The target was a DUF4384 domain-containing protein from Rhodospirillales.

Target sequence: MIPAHRVPPGSLVTATVDGRAVLCLKVERPGRDYINHYLVALTAGRRDLALIYIDPDTPLAVAEGAAIDLGEASGGYPDIGDAFATPSGTFLKLRDEPKAQKTFAYVDLATGLVRPRMERQAGGLVAWAVRAG

Starting minibinder: MKEIDLKGVKKVRAFVGKEYDGKPVLHAVAYDKDDFLLRVYSLYDYTKEEVERIKKELTIFNREQ

Structure prediction before any mutation:
């Protein structure tokens, strides 16, 4: 296990939640002079997907062999838990925090980085699924 | 510089973050020409002198863009 601040964003990790192993995406959001660290519990209900803040010293276990598999883009507008294509990459729409109703975050699935805004030129919804390796 | 891949990077914002185990951490946030966030580099296990050199080199890189 290694501290969260040493885990590259975009890595898949196993975290223990209520005594159960949960596959998560390690995410970062850069601020002006700090980096915030988050997990996204990928096996949660799609409408419950959120940025879950973690302490930089939180021990994480990299989930070797796990992956997020992406399908082809198709039409539609993303809701919480949907992945969608843009000219800049494939993003996952999330609640900005677990209780957020109307504030969202957009995470680049390739880099694990939060973007400040959704691009207007979305290319459509992308099916996604986790593969445990 | 070898510590950070600047391919495709137009601007880098660098800052020293929280120390871990008494060692400085240098964060470098890299953007392309459209201000799109490309990468975040977090450099651990470098000396204070190395961090200051890297910050200086990144400042020069930004000014030359």
């Amino acid at each position: 296990m290694i501290p969260a601040h040493r885990v590259p964003p975009g890595s898949l990790v196993t975290a223990t939640v209520d005594g159960r192993a949960v596959l998560c995406l390690k995410v970062e959001r850069p601020g002006r002079d700090y980096i915030n660290h988050y997990l996204v519990a990928l096996t949660a209900g799609r409408r419950d997907l959120a940025l879950i803040y973690i302490d930089p010293d939180t021990p994480l276990a990299v989930a070797e062999g796990a992956a997020i598999d992406l399908g082809e883009a198709s039409g539609g507008y993303p809701d919480i838990g949907d992945a969608f294509a843009t000219p800049s990459g494939t993003f996952l729409k999330l609640r900005d925090e677990p209780k957020a109703q109307k504030t969202f975050a957009y995470v680049d699935l390739a880099t694990g980085l939060v973007r400040p805004r959704m691009e207007r030129q979305a290319g459509g919804l992308v099916a996604w699924a986790v593969r445990a390796g | 510089m070898k510590e950070i891949d600047l391919k495709g990077v137009k601007k880098v914002r660098a800052f020293v973050g929280k120390e871990y185990d008494g060692k400085p951490v240098l964060h470098a946030v890299a953007y392309d020409k459209d201000d799109f966030l490309l990468r975040v580099y977090s450099l651990y296990d470098y000396t204070k002198e190395e961090v200051e050199r890297i910050k200086k080199e990144l400042t020069i890189f930004n000014r030359e863009q």

All structures and binding outcomes here were computed predictions, with no experimental measurements behind them.

## Candidate 1: V40N

Val40, on the binder's third strand, packed against the target's Pro30 and Leu113. With V40N in place, the working design was predicted to remain the better binder. The variant had no reliable pose, probably because a polar amide suited that nonpolar patch poorly.

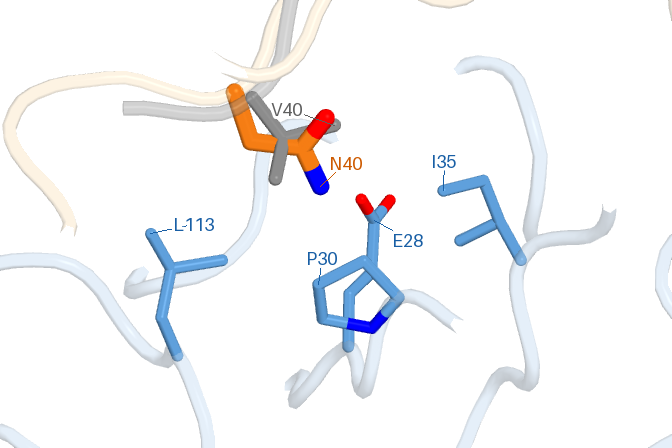
V40N overlaid on the earlier pose near target Pro30 and Leu113, with the old side chain gray, the new one orange and target residues blue. These views use one predicted model apiece and draw its polar contacts as dashes; only those that persist from model to model count as bonds in the text.

## Candidate 2: Y20I

Tyr20, on the binder's first strand, rested against His5 in a target helix. Once Y20I was introduced, the binder was predicted to bind more loosely. Its placement became uncertain, suggesting that a shorter, branched side chain could not replace the flat ring against histidine.

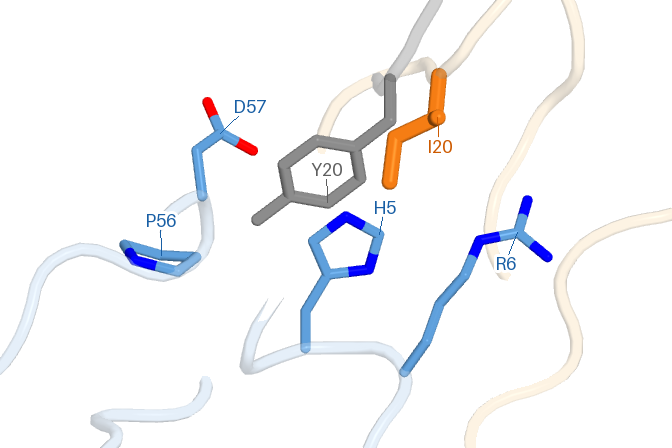
Y20I near target His5 and Arg6.

## Candidate 3: F36Y

The binder's loop residue Phe36 lay against target Ser88, Phe91 and Arg115. With F36Y, the target was expected to be held about equally tightly. Tyr36 kept only the Arg115 contact, so the ring's packing there may have mattered more than the rest. The change was not kept.

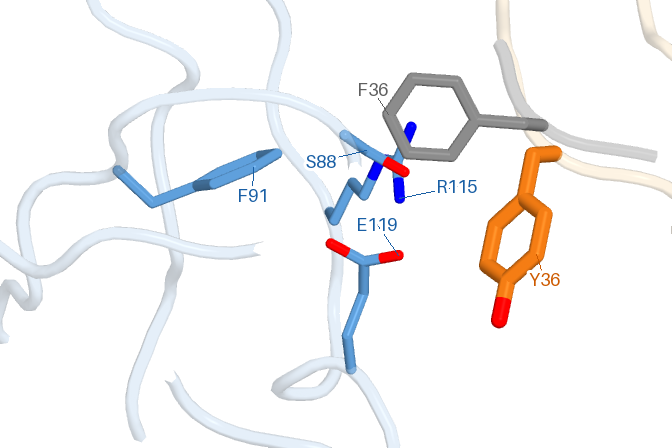
F36Y near target Ser88, Phe91 and Arg115.

## Candidate 4: L37D and V40W

The binder's Leu37, in a loop, and Val40 both covered target Pro30 and Leu113. After L37D and V40W, binding was predicted to loosen. No dependable complex emerged. A charge on the nonpolar patch or an oversized ring could each have been responsible.

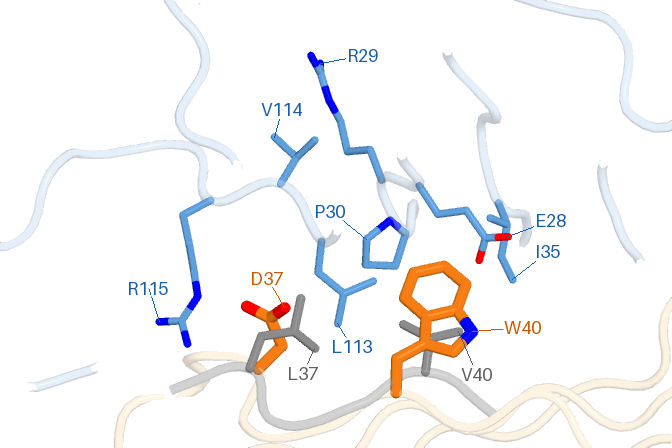
L37D and V40W near target Pro30, Ile35 and Leu113.

## Candidate 5: F15N, H27F and R39V

On the binder's strands, Phe15 packed against target Asp33, Tyr34 and Ile35, His27 met Ile35, and Arg39 grazed Leu113. Next to the working design, the variant with F15N, H27F and R39V bound worse in the prediction. It could not be placed with confidence. Losing the broad Phe15 ring was a plausible cause, though the changes were not separated.

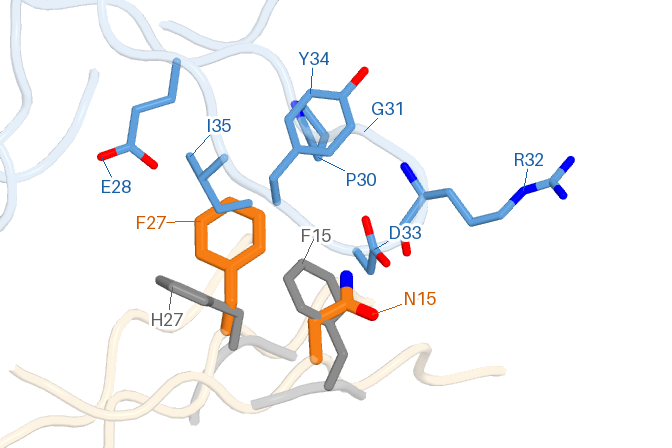
F15N and H27F overlaid on the earlier pose near target Asp33, Tyr34 and Ile35.

## Candidate 6: R13Q

Arg13, on the binder's first strand, hydrogen-bonded to the backbone of Gly31 and Arg32 in a target loop. The R13Q variant was a weaker predicted binder than the working design. Its pose was unresolved. Glutamine can donate hydrogen bonds too, but perhaps lacked the reach or positive charge that this loop favored.

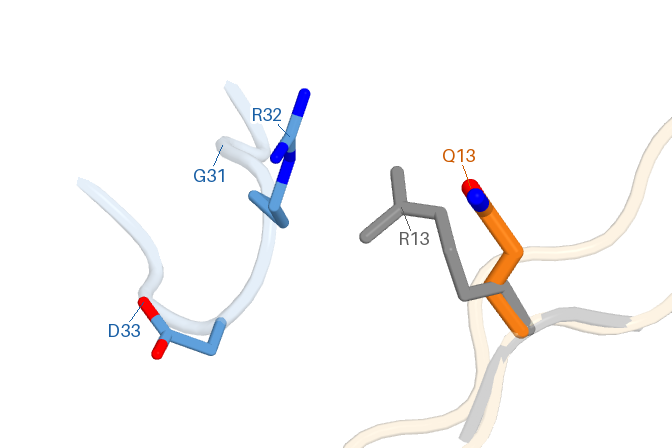
R13Q overlaid on the earlier pose near target Gly31, Arg32 and Asp33.

## Candidate 7: V40I

V40I lengthened the binder's Val40, which sat against target Pro30 and Leu113, by a carbon. With this change, the working design was predicted to be far outperformed. Ile40 retained those contacts and reached the target's Ile35, while the binder's Phe36 left target Ser88 and Phe91 and met Glu119. Isoleucine probably filled the nonpolar patch more completely while keeping the branched shape that suits a strand. This became the working design.

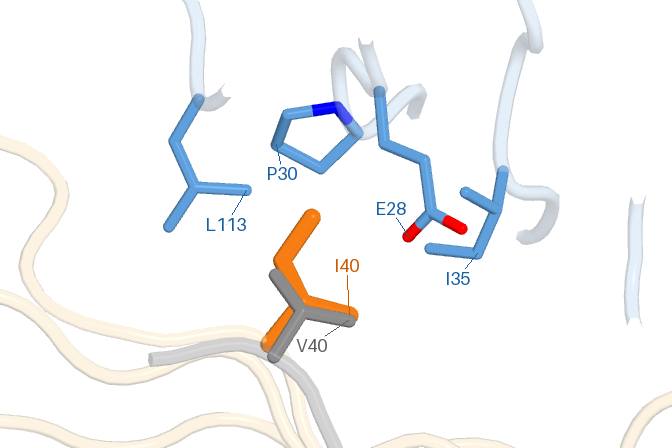
V40I near target Pro30, Ile35 and Leu113.

## Candidate 8: A30G

Ala30, on the binder's second strand, had no lasting contact with the target. Once A30G was made, the modelled binding was looser. Gly30 made no steady contact either, and the binder's Ile40 picked up target Glu28. These contacts did not explain the decline, and the change was set aside.

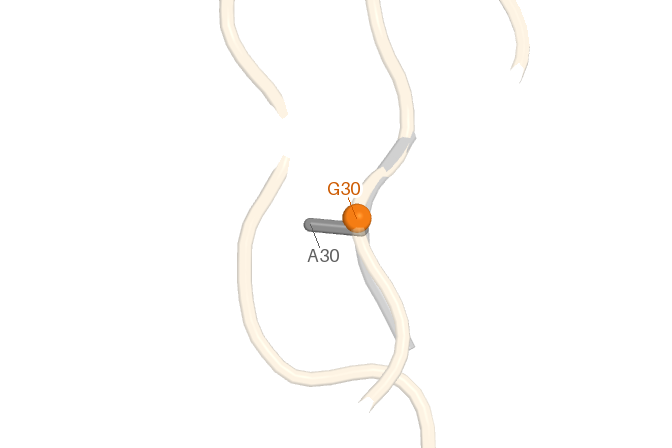
A30G, with no target residue close enough to be drawn.

## Candidate 9: R13N

R13N shortened the binder's Arg13, the hydrogen-bond partner of the target backbone at Gly31 and Arg32. With this change, the target was predicted to be held more weakly. Asn13 still bonded to Arg32 but lost Gly31. As with glutamine, a shorter, neutral side chain seemed a poor substitute.

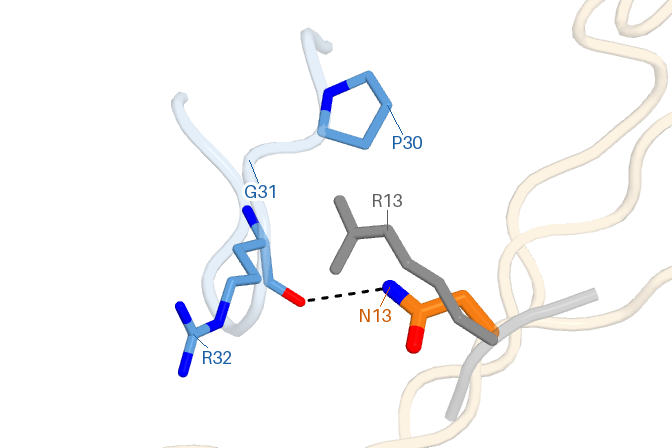
R13N near target Pro30, Gly31 and Arg32.

## Candidate 10: I4V, D34N and E64K

The binder's Ile4 and Asp34, in loops, and Glu64, in its helix, all lacked steady target contacts. After I4V, D34N and E64K, binding was predicted to tighten. The only new contact was Asn34 brushing target Arg117, too little to explain the gain or to credit any single change. All three were carried into the working design.

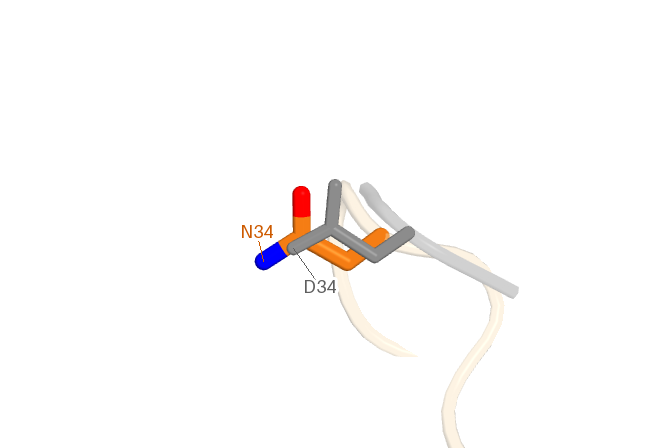
D34N, with no target residue close enough to be drawn.

## Candidate 11: F15M, I40V and D45Y

The binder's Phe15 covered target Asp33, Tyr34 and Ile35, and its Ile40 now touched Glu28, Pro30, Ile35 and Leu113. Its loop residue Asp45 formed a salt bridge with target Arg6. Next to the working design, the variant with F15M, I40V and D45Y was predicted to bind far worse. No trustworthy pose was found. An aromatic ring, some nonpolar bulk and a charge pair were removed together, and any could have contributed.

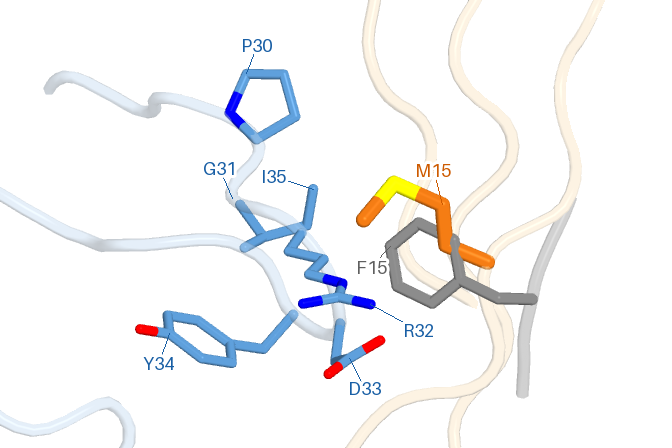
F15M near target Asp33, Tyr34 and Ile35.

## Candidate 12: A30G and Y41H

Neither Ala30 nor Tyr41, on the binder's second and third strands, touched the target consistently. The variant with A30G and Y41H was a stronger predicted binder, and became the working design. The new residues also lacked steady contacts, but the binder's Phe36 gained target Arg117 and its Ile40 lost target Pro30. The effect was presumably indirect. A30G alone had hurt an earlier design and Y41H was never tried alone, so the credit belonged to the pair in this background.

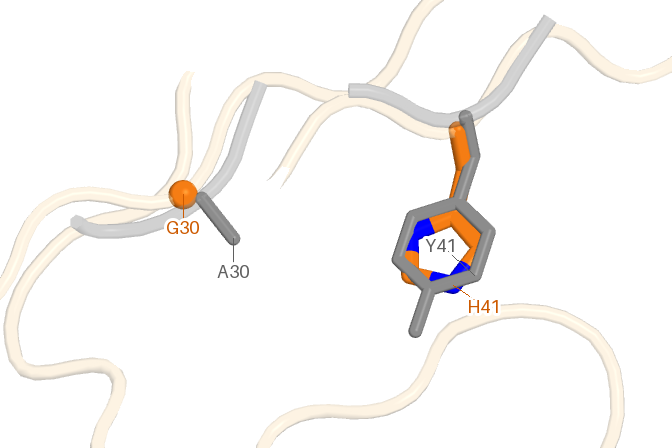
A30G and Y41H, with no target residue close enough to be drawn.

## Candidate 13: F15D

F15D put an acid in place of the binder's Phe15, which lay across target Asp33, Tyr34 and Ile35. With this change, the working design was predicted to remain by far the better binder. The variant found no convincing pose. Aspartate probably gave up the ring's packing and also repelled the target's Asp33.

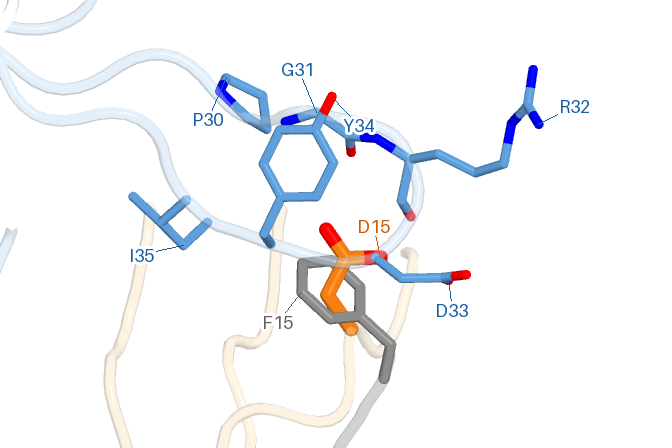
F15D overlaid on the earlier pose near target Asp33, Tyr34 and Ile35.

## Candidate 14: V4I and I40V

The binder's Val4 had no steady target contact, while its Ile40 packed against target Ile35 and Leu113. Once V4I and I40V restored the starting residues, the binder was expected to bind more loosely. Ile4 made no lasting contact, and Val40 kept Leu113 but lost Ile35. The binder's Arg13 also gained packing against target Arg32. The lost Ile35 contact was the likelier cause, consistent with the earlier gain from V40I alone.

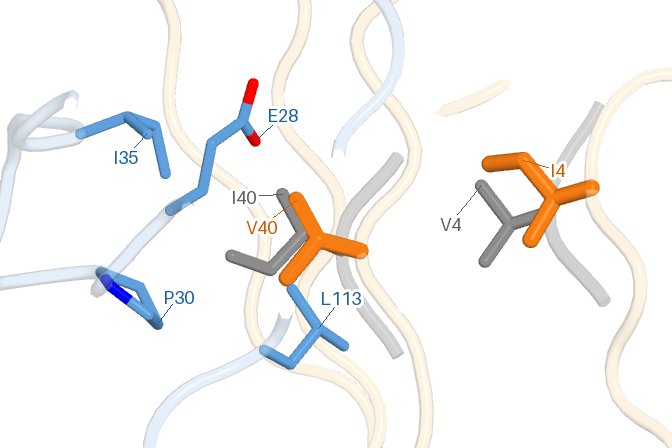
I40V and V4I, with target Pro30, Ile35 and Leu113.

## Candidate 15: Y31R and D45I

Tyr31, on the binder's second strand, only skimmed target Pro30, while its Asp45 paired with target Arg6. With Y31R and D45I, the target was predicted to be held far more weakly. The binder's position became uncertain. Isoleucine could not keep the salt bridge, and the new arginine brought charge near a nonpolar proline, so either may have done harm.

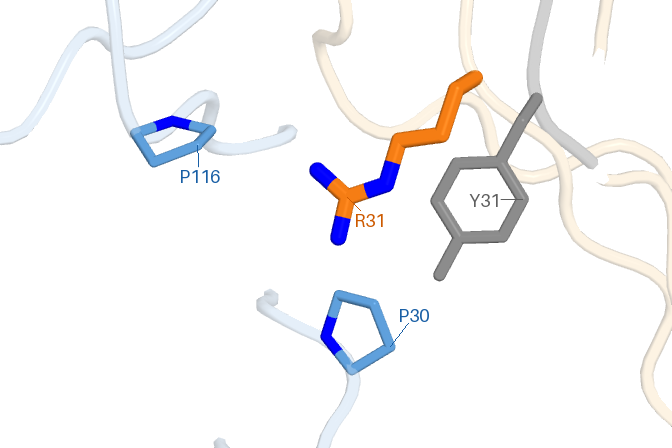
Y31R overlaid on the earlier pose near target Pro30 and Pro116.

## Candidate 16: F15Y, V29R and D45E

The binder's Phe15 packed against target Asp33, Tyr34 and Ile35, its second-strand Val29 against Pro30, and its Asp45 bridged to Arg6. After F15Y, V29R and D45E, predicted binding was far looser. No reliable complex was obtained. The long, charged Arg29 was the most drastic replacement and a natural suspect, but the two conservative changes could not be cleared.

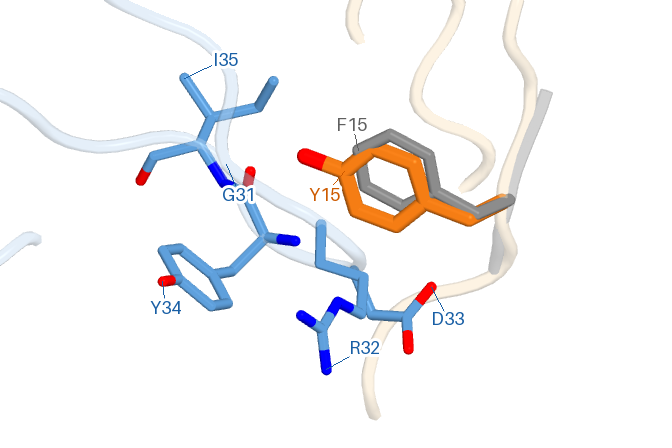
F15Y overlaid on the earlier pose near target Asp33, Tyr34 and Ile35.

## Candidate 17: R13K and N34R

The binder's Arg13 bonded to the target backbone at Gly31 and Arg32, and its Asn34 lightly touched target Arg117. Next to the working design, the variant with R13K and N34R was predicted to bind about equally well. Lys13 kept only the Arg32 bond, Arg34 gained a hydrogen bond to target Ser88 and a salt bridge with target Glu119, and the binder's Phe36 lost Arg117. Gains may have offset losses, or lysine's length and charge may have sufficed. Neither change was kept.

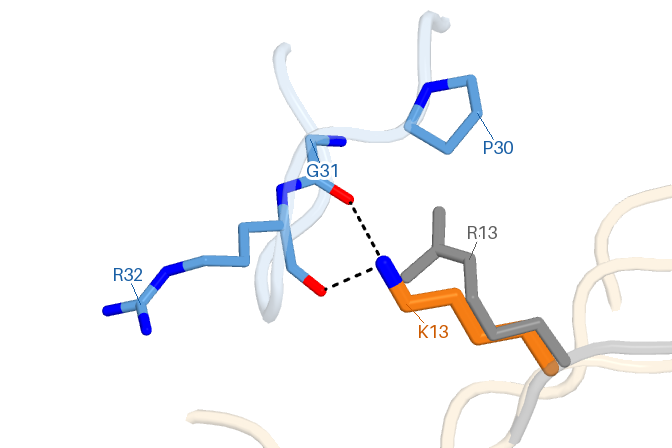
R13K near target Pro30, Gly31 and Arg32.

## Candidate 18: L37K

The binder's Leu37 sat against target Pro30 and Leu113. The L37K variant was predicted to be a far weaker binder than the working design. It had no dependable pose. Together with the earlier variant containing L37D, this suggested that the patch tolerated neither sign of charge.

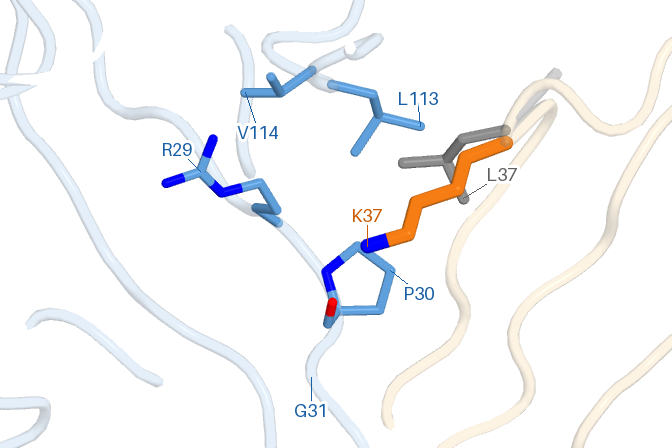
L37K overlaid on the earlier pose near target Pro30 and Leu113.

## Candidate 19: V29Q

The binder's Val29 rested on target Pro30. With V29Q, the working design was expected to stay much the better binder. The variant could not be confidently positioned. Like arginine before it, glutamine was longer and more polar than valine, and probably fitted poorly against the proline ring.

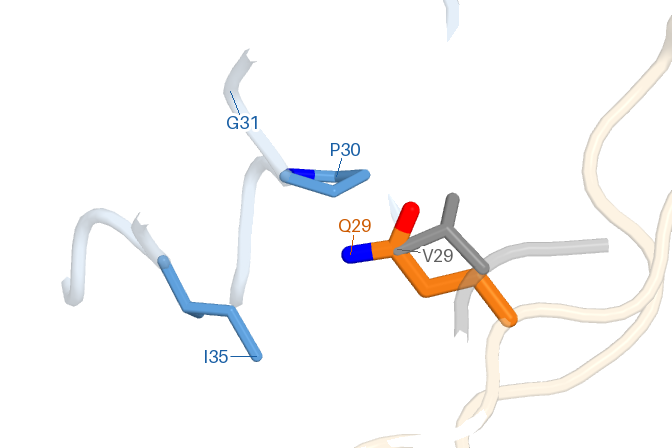
V29Q near target Pro30, Gly31 and Ile35.

## The final design

Candidate 12 was the best overall, carrying I4V, A30G, D34N, V40I, Y41H and E64K. It was predicted to bind far better than the starting design, with a confidently modelled interface.

Final sequence: MKEVDLKGVKKVRAFVGKEYDGKPVLHAVGYDKNDFLLRIHSLYDYTKEEVERIKKELTIFNRKQ

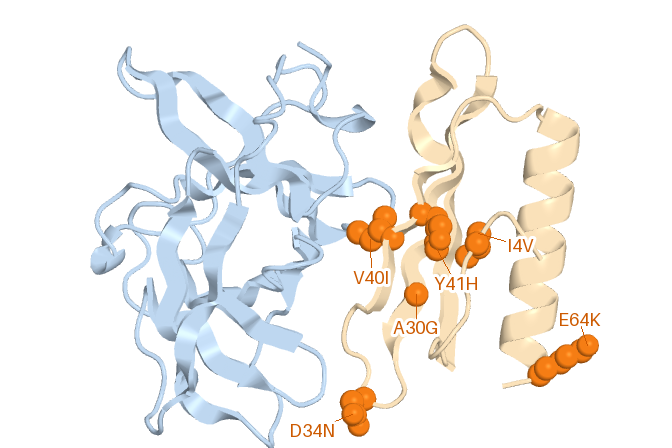
The whole final complex, with the target pale blue, the binder pale orange and side chains that differ from the start as orange spheres.

## What the target wanted

The predictions favored nonpolar side chains over the target's Pro30, Ile35 and Leu113, supplied by the binder's Val29, Leu37 and Ile40, with His27 also meeting Ile35. Isoleucine at position 40 gave the clearest gain. They also favored aromatic rings on the binder: Phe15 against target Asp33, Tyr34 and Ile35, Tyr20 against His5, and Phe36 against Arg115, Arg117 and Glu119. Tyrosine had served about as well at position 36 in the starting design.

For polar contacts, the predictions favored a long, positive residue at binder position 13, facing the target backbone at Gly31 and Arg32. The binder's Tyr44 hydrogen-bonded to target His5 and packed on Arg6, and its Asp45 formed a salt bridge with Arg6. Both looked worth keeping, although Tyr44 was never varied and Asp45 was changed only in combinations.

The predictions argued against polar or charged residues at binder positions 29, 37 and 40, an acid at 15, isoleucine in place of the ring at 20, and neutral amides at 13. Changes outside the main contacts could help or hurt, and were best judged in the design that would carry them.